The target is a DeoR/GlpR family DNA-binding transcription regulator from Pseudomonadota.

Target sequence: MRALPTTLADQPVRTTSDGSPPSSEEGEGVGGGAASAPPELDEAAPDRGRSAGAIDNRRKLMLEQIVRRGSAQVDELAARFGVSRMTIHRDLDALAERGMVRKQHGGVTIHESNTVESSFSYRTHLAERQKSAIARAAADLVQPGQSIILDESTTTLLMAPHLLSRTPLHVITNGIAMIDQLKEAHGIQLIGLGGTHNPRLNAFFGLICENAIASLRANICFMSTSAVLSGVAYHQDEEVLKIKRALMSIAQTRVLIVDSSKFGVTALNRLAALDAFDVVITDAGLPAHDRERLAEQKVNVTIVDA

Starting binder sequence: SRERFLALLAELEEILERTGLMTDEMRRDFRRIREVAERGPSVEEARRLLARFFDEYEYQIFNH

Co-folded model of the target and the binder:
């Protein structure tokens, strides 16, 4: 038996949160996502929104919202991102100079044709970059000899390339794409969870899947979620939520990996408070007020630069 | 603008394949969008199909 390395739980830590609303939650009334504007964040927190990475990410998230809805009001954006109206005006000026939006009375609209295609490219590329950085950091927590759970999410799927240097492993998953990626990997013993197939999510769910999970134990569970609001993870699909809860229940350590765009968004079903996870990994796009909330909850947050 | 649209489709396809979310149905829909963009009188129909593709698979692509 090989000696266990010093646990990666010695990884740095601590706290952050937030992403912009993902496009998919648009039909769920999530546009205003997070709680009302944090009133004291205006002007009072000089470090908020000043780093080049945070400014770039805020502008990207603003563009996503404007493209999704066709327009936005300055007050709405200031409340959403926890920055002053002057900061929003500077952001909008920068986007307008690039031809992405048009300013109008108290707000902004999406600039003419072509922006839909550019927005899809921008959003898709950003999401892949953020998820890849998060997945790499999550894989660093994996030690040879462990049994790990990878859920059906796209963020955990991006961990797969990084696991090959951490073998031998047992990997438990209900995701068909994960099974496809790992089924021939040397040093990985794969346990594929079957059940009711959901073709939209390319994964298995349902009672058969739940019963299979109940027969197992794991060292670490890695999972993602579709929404985080006020330090609580939510998910739109009840069948997915049931499996995520079951996976959490059989692991010694629970790791949530979630890009910042999921923060300030809600969904129908409550999954768990974020302090139910031993580690939360997200990217630098997390707004300051979500970071502060997670610190108050004493959530162990790791922020990656994407 | 046909050239730019086809370059966009290629870029999007590469990213979606790397995320592992492309089902056979999604690939078929994407291939159809490309075919319409290449053969049609303009890219306008292909643009509508692409927008519909993202509406249909939005959750899967961004929130899964």
């Amino acid at each position: 038996m090989r000696a266990l390395p010093t646990t990666l739980a010695d990884q740095p830590v601590r706290t952050t949160s937030d992403g912009s609303p993902p496009s998919s939650e648009e039909g769920e009334g999530v546009g205003g996502g997070a709680a009302s504007a944090p009133p004291e964040l205006d002007e009072a927190a000089p470090d908020r929104g000043r780093s080049a990475g945070a400014i770039d990410n805020r502008r990207k998230l603003m563009l996503e919202q404007i493209v999704r809805r066709g327009s936005a009001q300055v007050d709405e954006l200031a409340a959403r991102f926890g920055v002053s109206r002057m900061t929003i005006h500077r952001d909008l000026d920068a986007l307008a100079e690039r031809g992405m939006v048009r300013k109008q009375h108290g707000g902004v609209t999406i600039h003419e044709s072509n922006t839909v295609e550019s927005s899809f490219s921008y959003r898709t590329h950003l999401a892949e970059r953020q998820k890849s950085a998060i997945a790499r950091a999550a894989a660093d927590l994996v030690q040879p000899g462990q049994s790990i759970i990878l859920d059906e999410s796209t963020t955990t799927l991006l961990m797969a390339p990084h696991l090959l240097s951490r073998t031998p492993l047992h990997v438990i998953t209900n995701g068909i794409a994960m099974i496809d990626q790992l089924k021939e990997a040397h040093g990985i013993q794969l346990i594929g969870l079957g059940g009711t197939h959901n073709p939209r999510l390319n994964a298995f769910f349902g009672l058969i899947c739940e019963n299979a999970i109940a027969s197992l134990r794991a060292n670490i569970c890695f999972m993602s979620t579709s929404a985080v609001l006020s330090g609580v993870a939510y998910h739109q699909d009840e069948e997915v939520l049931k499996i995520k809860r079951a996976l959490m229940s059989i692991a010694q350590t629970r790791v949530l990996i979630v890009d910042s765009s999921k923060f300030g968004v809600t969904a129908l079903n409550r999954l768990a408070a974020l302090d139910a996870f031993d580690v939360v990994i997200t990217d630098a796009g997390l707004p300051a007020h979500d970071r502060e909330r997670l610190a108050e909850q004493k959530v162990n947050v790791t922020i990656v630069d994407a | 603008s046909r050239e730019r649209f086809l370059a966009l489709l290629a870029e999007l396809e590469e990213i979606l394949e790397r995320t592992g979310l492309m089902t056979d149905e999604m690939r078929r829909d994407f291939r159809r969008i490309r075919e319409v963009a290449e053969r049609g009188p303009s890219v306008e129909e292909a643009r509508r199909l692409l927008a519909r593709f993202f509406d249909e698979y939005e959750y899967q692509i961004f929130n899964h």

All structures here are computed rather than measured, as is every judgment of whether a change helps or hurts binding.

The first trial combines L8G, N63H and H64S in the binder, and predicted binding falls. In the starting design, L8 in helix 1 packs against target E117, N63 against target K262, and the terminal H64 against target E152, S153, T154 and L201, with a hydrogen bond to the E152 backbone. The variant has no dependable placement. Smaller side chains at 8 and 64 may sacrifice packing, but the effects cannot be separated.

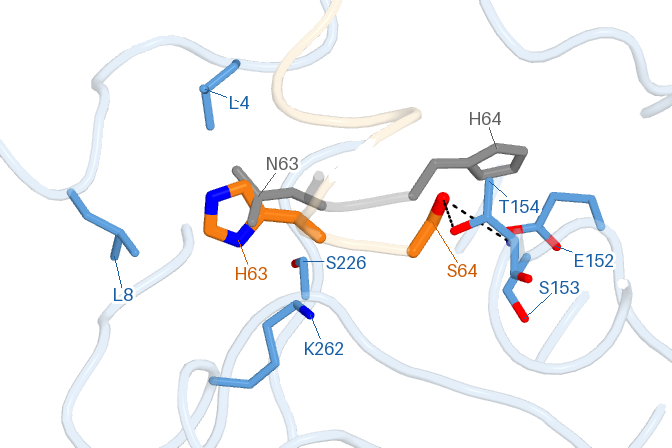
H64S and N63H near target E152, S153, T154 and K262, with old side chains gray, new ones orange and target residues blue. Dashes in these pictures mark polar contacts in a single prediction; the text goes by what most predictions agree on, which may be fewer bonds.

Relative to the starting design, E11I is predicted to disfavor complex formation. Binder E11, in helix 1, hydrogen-bonds to target S121. Isoleucine cannot accept that bond, which may be why the model no longer settles on an arrangement.

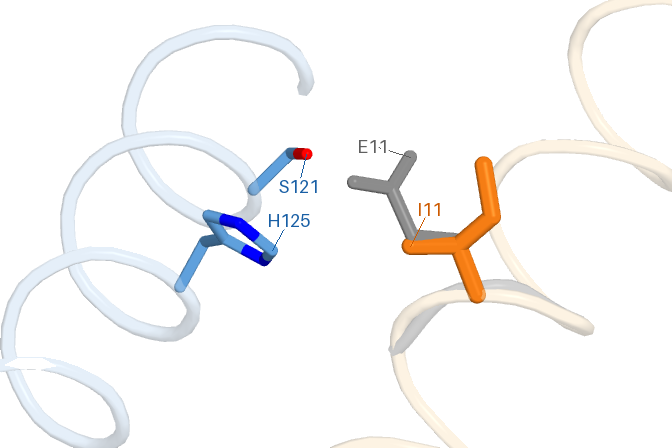
E11I, laid onto the earlier pose, beside target S121 and H125.

Taken on its own, L50I appears binding-neutral in the model and is not kept. Binder L50, in helix 3, packs against target E117 and F120, whereas isoleucine only grazes them. Snug packing here seems dispensable.

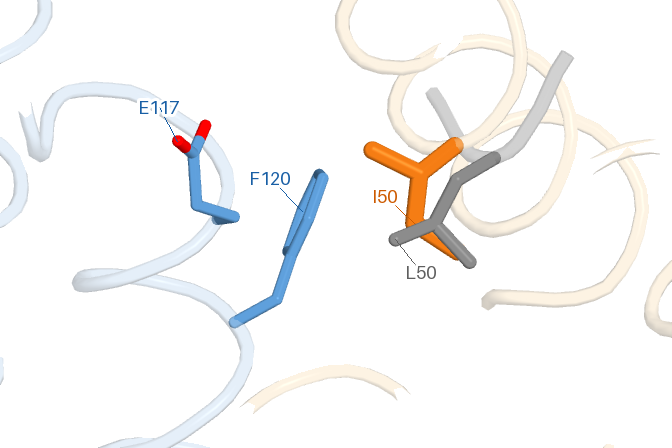
L50I beside target E117 and F120.

With R4I in place, predicted binding stays about level, and the starting design stands. Binder R4, early in helix 1, merely brushes target N114, and isoleucine brushes G99 and N114. So peripheral a position probably gains little from either charge or hydrophobicity.

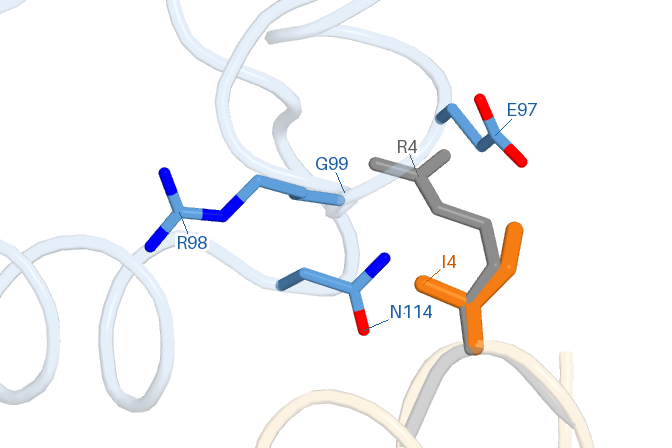
R4I near target G99 and N114, with the old binder laid onto the new pose.

I15D weakens the computed association. Binder I15, in helix 1, lies against target T124, H125 and E128, and with aspartate the complex becomes uncertain. The substitution probably trades useful nonpolar surface for a negative charge beside the acidic E128.

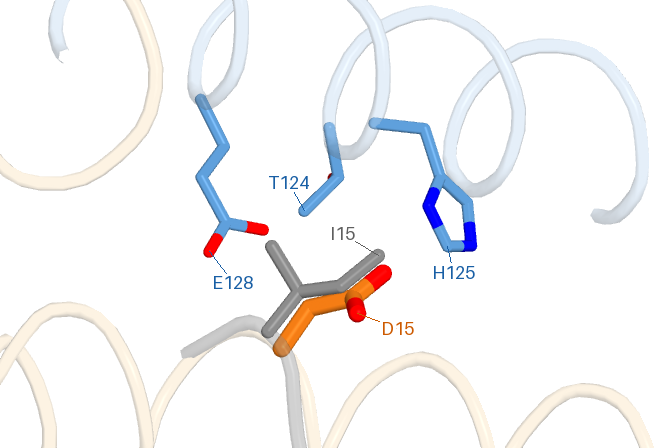
I15D beside target T124, H125 and E128.

Together, L8N, R18N and Y59S are predicted to disfavor binding, and they yield no trustworthy complex. They remove the leucine against target E117, the arginine that forms a salt bridge from helix 1 to target E128, and the helix 3 ring against target R200. Any of these losses could be responsible.

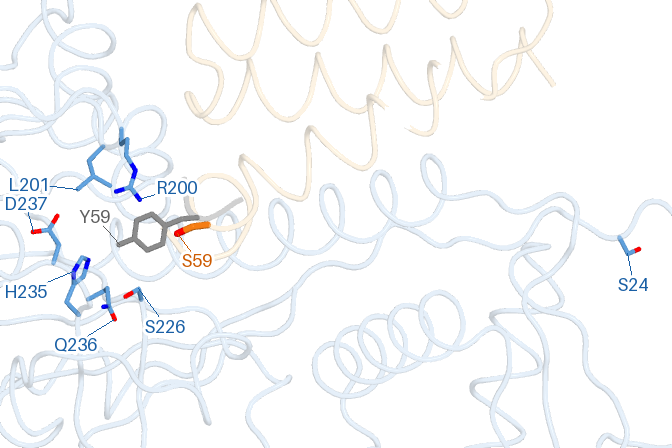
Y59S near target R200, L201, S226 and H235.

With Q60Y in place, predicted binding rises, and this variant becomes the best design so far. Binder Q60, in helix 3, packs on target R200 and hydrogen-bonds to its backbone. Tyrosine instead rests against target L201 and N202, while the binder shifts and its L21 gains contact with target L157. The broad ring plausibly repays the lost bond, though the repositioning may also contribute.

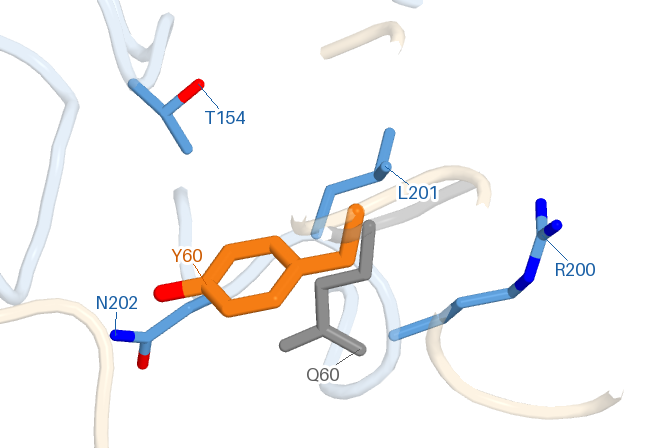
Q60Y beside target R200, L201 and N202.

Relative to this new best, T19R is predicted to disfavor complex formation. Binder T19, at the end of helix 1, packs against target E128 and L158. Arginine might in principle pair with the glutamate, yet no reliable placement emerges. Its charged tip may be ill suited to a site partly lined by leucine.

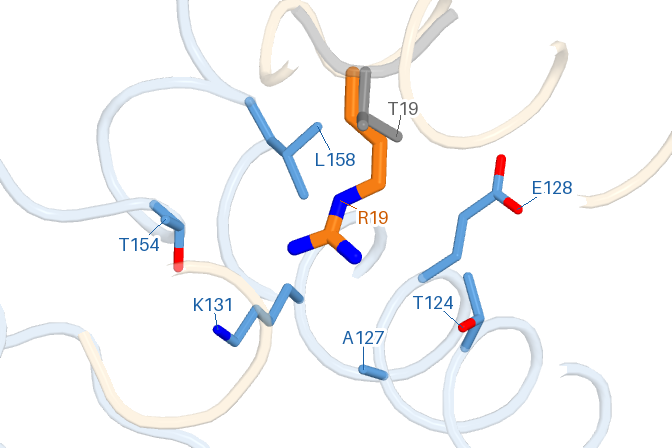
T19R near target E128, K131 and L158.

The combination of I15V, R18K and F62Y weakens the computed association and leaves the binding mode unresolved. Valine shortens the side chain against target T124, H125 and E128, and lysine alters the salt bridge partner of E128. Tyrosine adds a hydroxyl to the helix 3 ring that lies on target R123, T124 and A127. Each change is conservative, but at least one, or their sum, seems poorly tolerated.

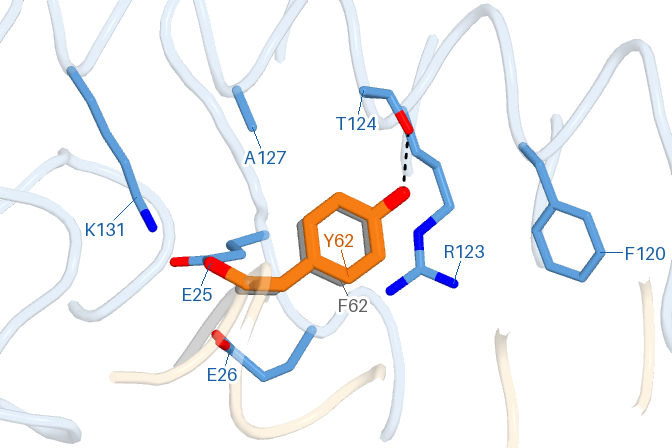
F62Y near target R123, T124 and A127.

Taken on its own, T19M appears to favor binding strongly in the model, and it is carried forward. Methionine touches the same target residues as threonine, E128 and L158. Long and flexible like arginine but uncharged, it may fit their nonpolar surfaces better than either alternative.

Elsewhere, binder L16 gains packing on target T124, L50 on target F120, and Y60 a hydrogen bond to target N202. Binder L21 leaves target L157, N63 leaves target K262, and H64 loses its bond to the target E152 backbone. The contacts alone do not explain the size of the gain.

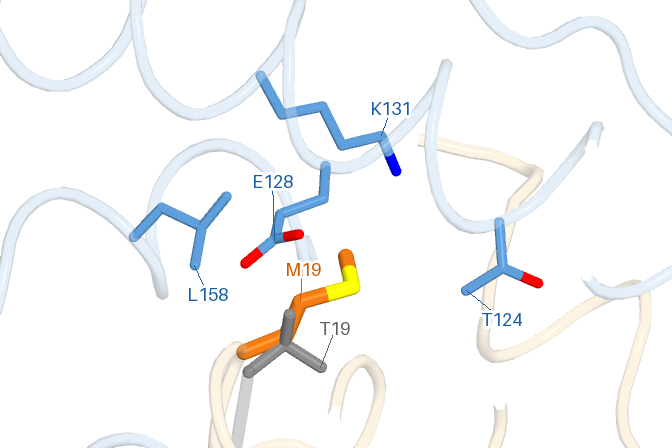
T19M near target T124, E128 and L158.

With F62A in place, predicted binding falls sharply. Binder F62 covers target R123, T124 and A127, and its backbone hydrogen-bonds to target K262. Alanine retains the backbone groups, yet the model finds no convincing complex, which suggests that the ring is an anchor.

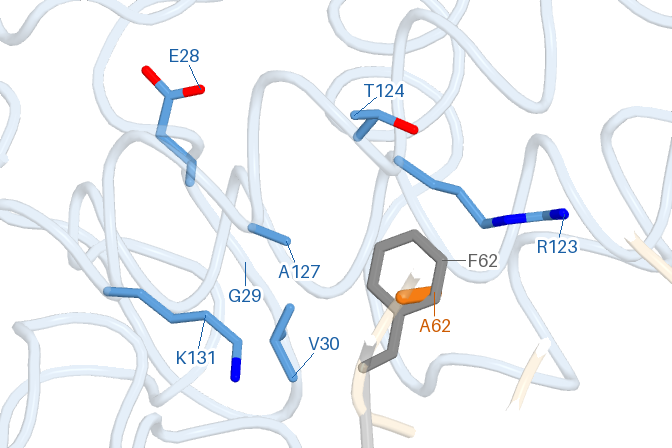
F62A near target R123, T124 and A127.

Relative to the best design so far, L8I, N63G and H64Q together are predicted to favor complex formation, and all three are kept. Binder I8 retains leucine's contact with target E117 but not S118. G63 gives up asparagine's packing on target S226, and its flexibility may help the terminus settle.

By this stage, binder H64 hydrogen-bonds to target E152 and K244, and through its backbone to target T155 and S224. Glutamine keeps the E152 and K244 bonds, adds one to target H235, packs on target S153, S224 and T225, and redirects its backbone bonds to target K131 and T154. Binder Y59 also gains packing on target S226 and H235. An amide that both donates and accepts hydrogen bonds plausibly suits this polar pocket, although no single substitution can be credited.

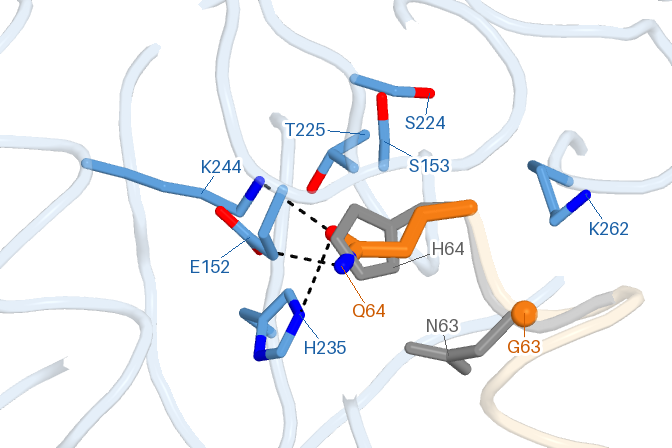
H64Q and N63G near target E152, H235, K244 and K262.

R4Y, E11N and Q64F together greatly weaken the computed association, leaving no credible arrangement. Binder R4 and E11 now only skim target S118 and S121, respectively. Suspicion therefore falls on position 64, where phenylalanine cannot reproduce glutamine's side-chain hydrogen bonds, though the trial does not isolate it.

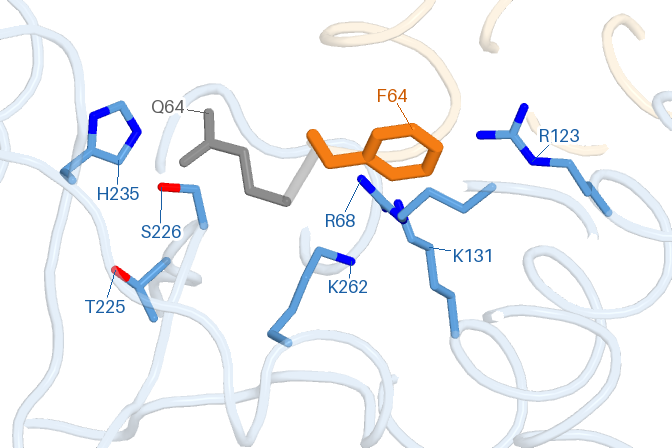
Q64F, laid onto the earlier pose, near target K131, T225 and H235.

Taken together, Y59F, F62L and Q64K appear to disfavor binding strongly in the model. Binder F59 lacks tyrosine's hydrogen bond to target H235 and keeps only the packing on target L201. L62 makes backbone bonds to target K131 and K262 but loses the ring's packing. K64, perhaps repelled by the target's lysines, leaves the pocket and just grazes target S226 and K262.

The binder shifts, so that its L16 loses target T124 and its I61 loses backbone bonds to target K131 and T154. New contacts between binder E11 and target H125 evidently do not compensate, and the blame cannot be apportioned.

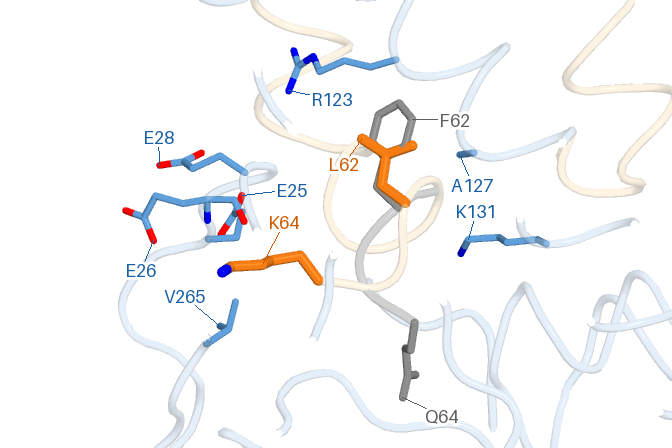
Q64K and F62L near target R123, A127 and K131, with the old binder laid onto the new pose.

The best design overall carries L8I, T19M, Q60Y, N63G and H64Q. It has a confidently modelled interface and is predicted to bind far better than the start.

Final binder sequence: SRERFLAILAELEEILERMGLMTDEMRRDFRRIREVAERGPSVEEARRLLARFFDEYEYYIFGQ

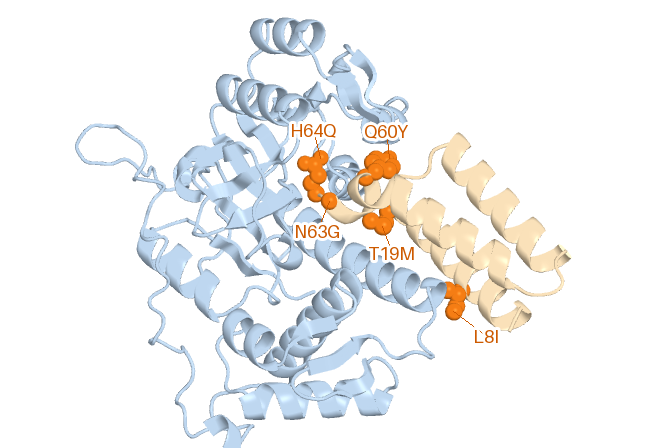
The final complex, with the target pale blue, the binder pale orange and the side chains that differ from the start as orange spheres.

The predictions favor a binder whose first helix presents uncharged, nonpolar side chains to the target's T124, E128 and L158, with isoleucine at 15 and methionine at 19. Aspartate at 15 and arginine at 19 are best avoided, as is isoleucine in place of the polar E11. Binder R18, R47 and E58 supply modelled salt bridges to target E128, E117 and R123, though none is tested alone. Positions 4 and 50 tolerate isoleucine.

At the binder's other end, the predictions favor phenylalanine at 62, over target R123, T124 and A127, and tyrosine at 60, against target L201 and N202. With less certainty, because they change only alongside other residues, they favor a branched aliphatic residue at 8, tyrosine at 59, glycine at 63 and glutamine at 64, bonded to target E152, H235 and K244. Designs that shrink the ring at 62, or that place phenylalanine or lysine at 64 among other changes, fare worst in the predictions.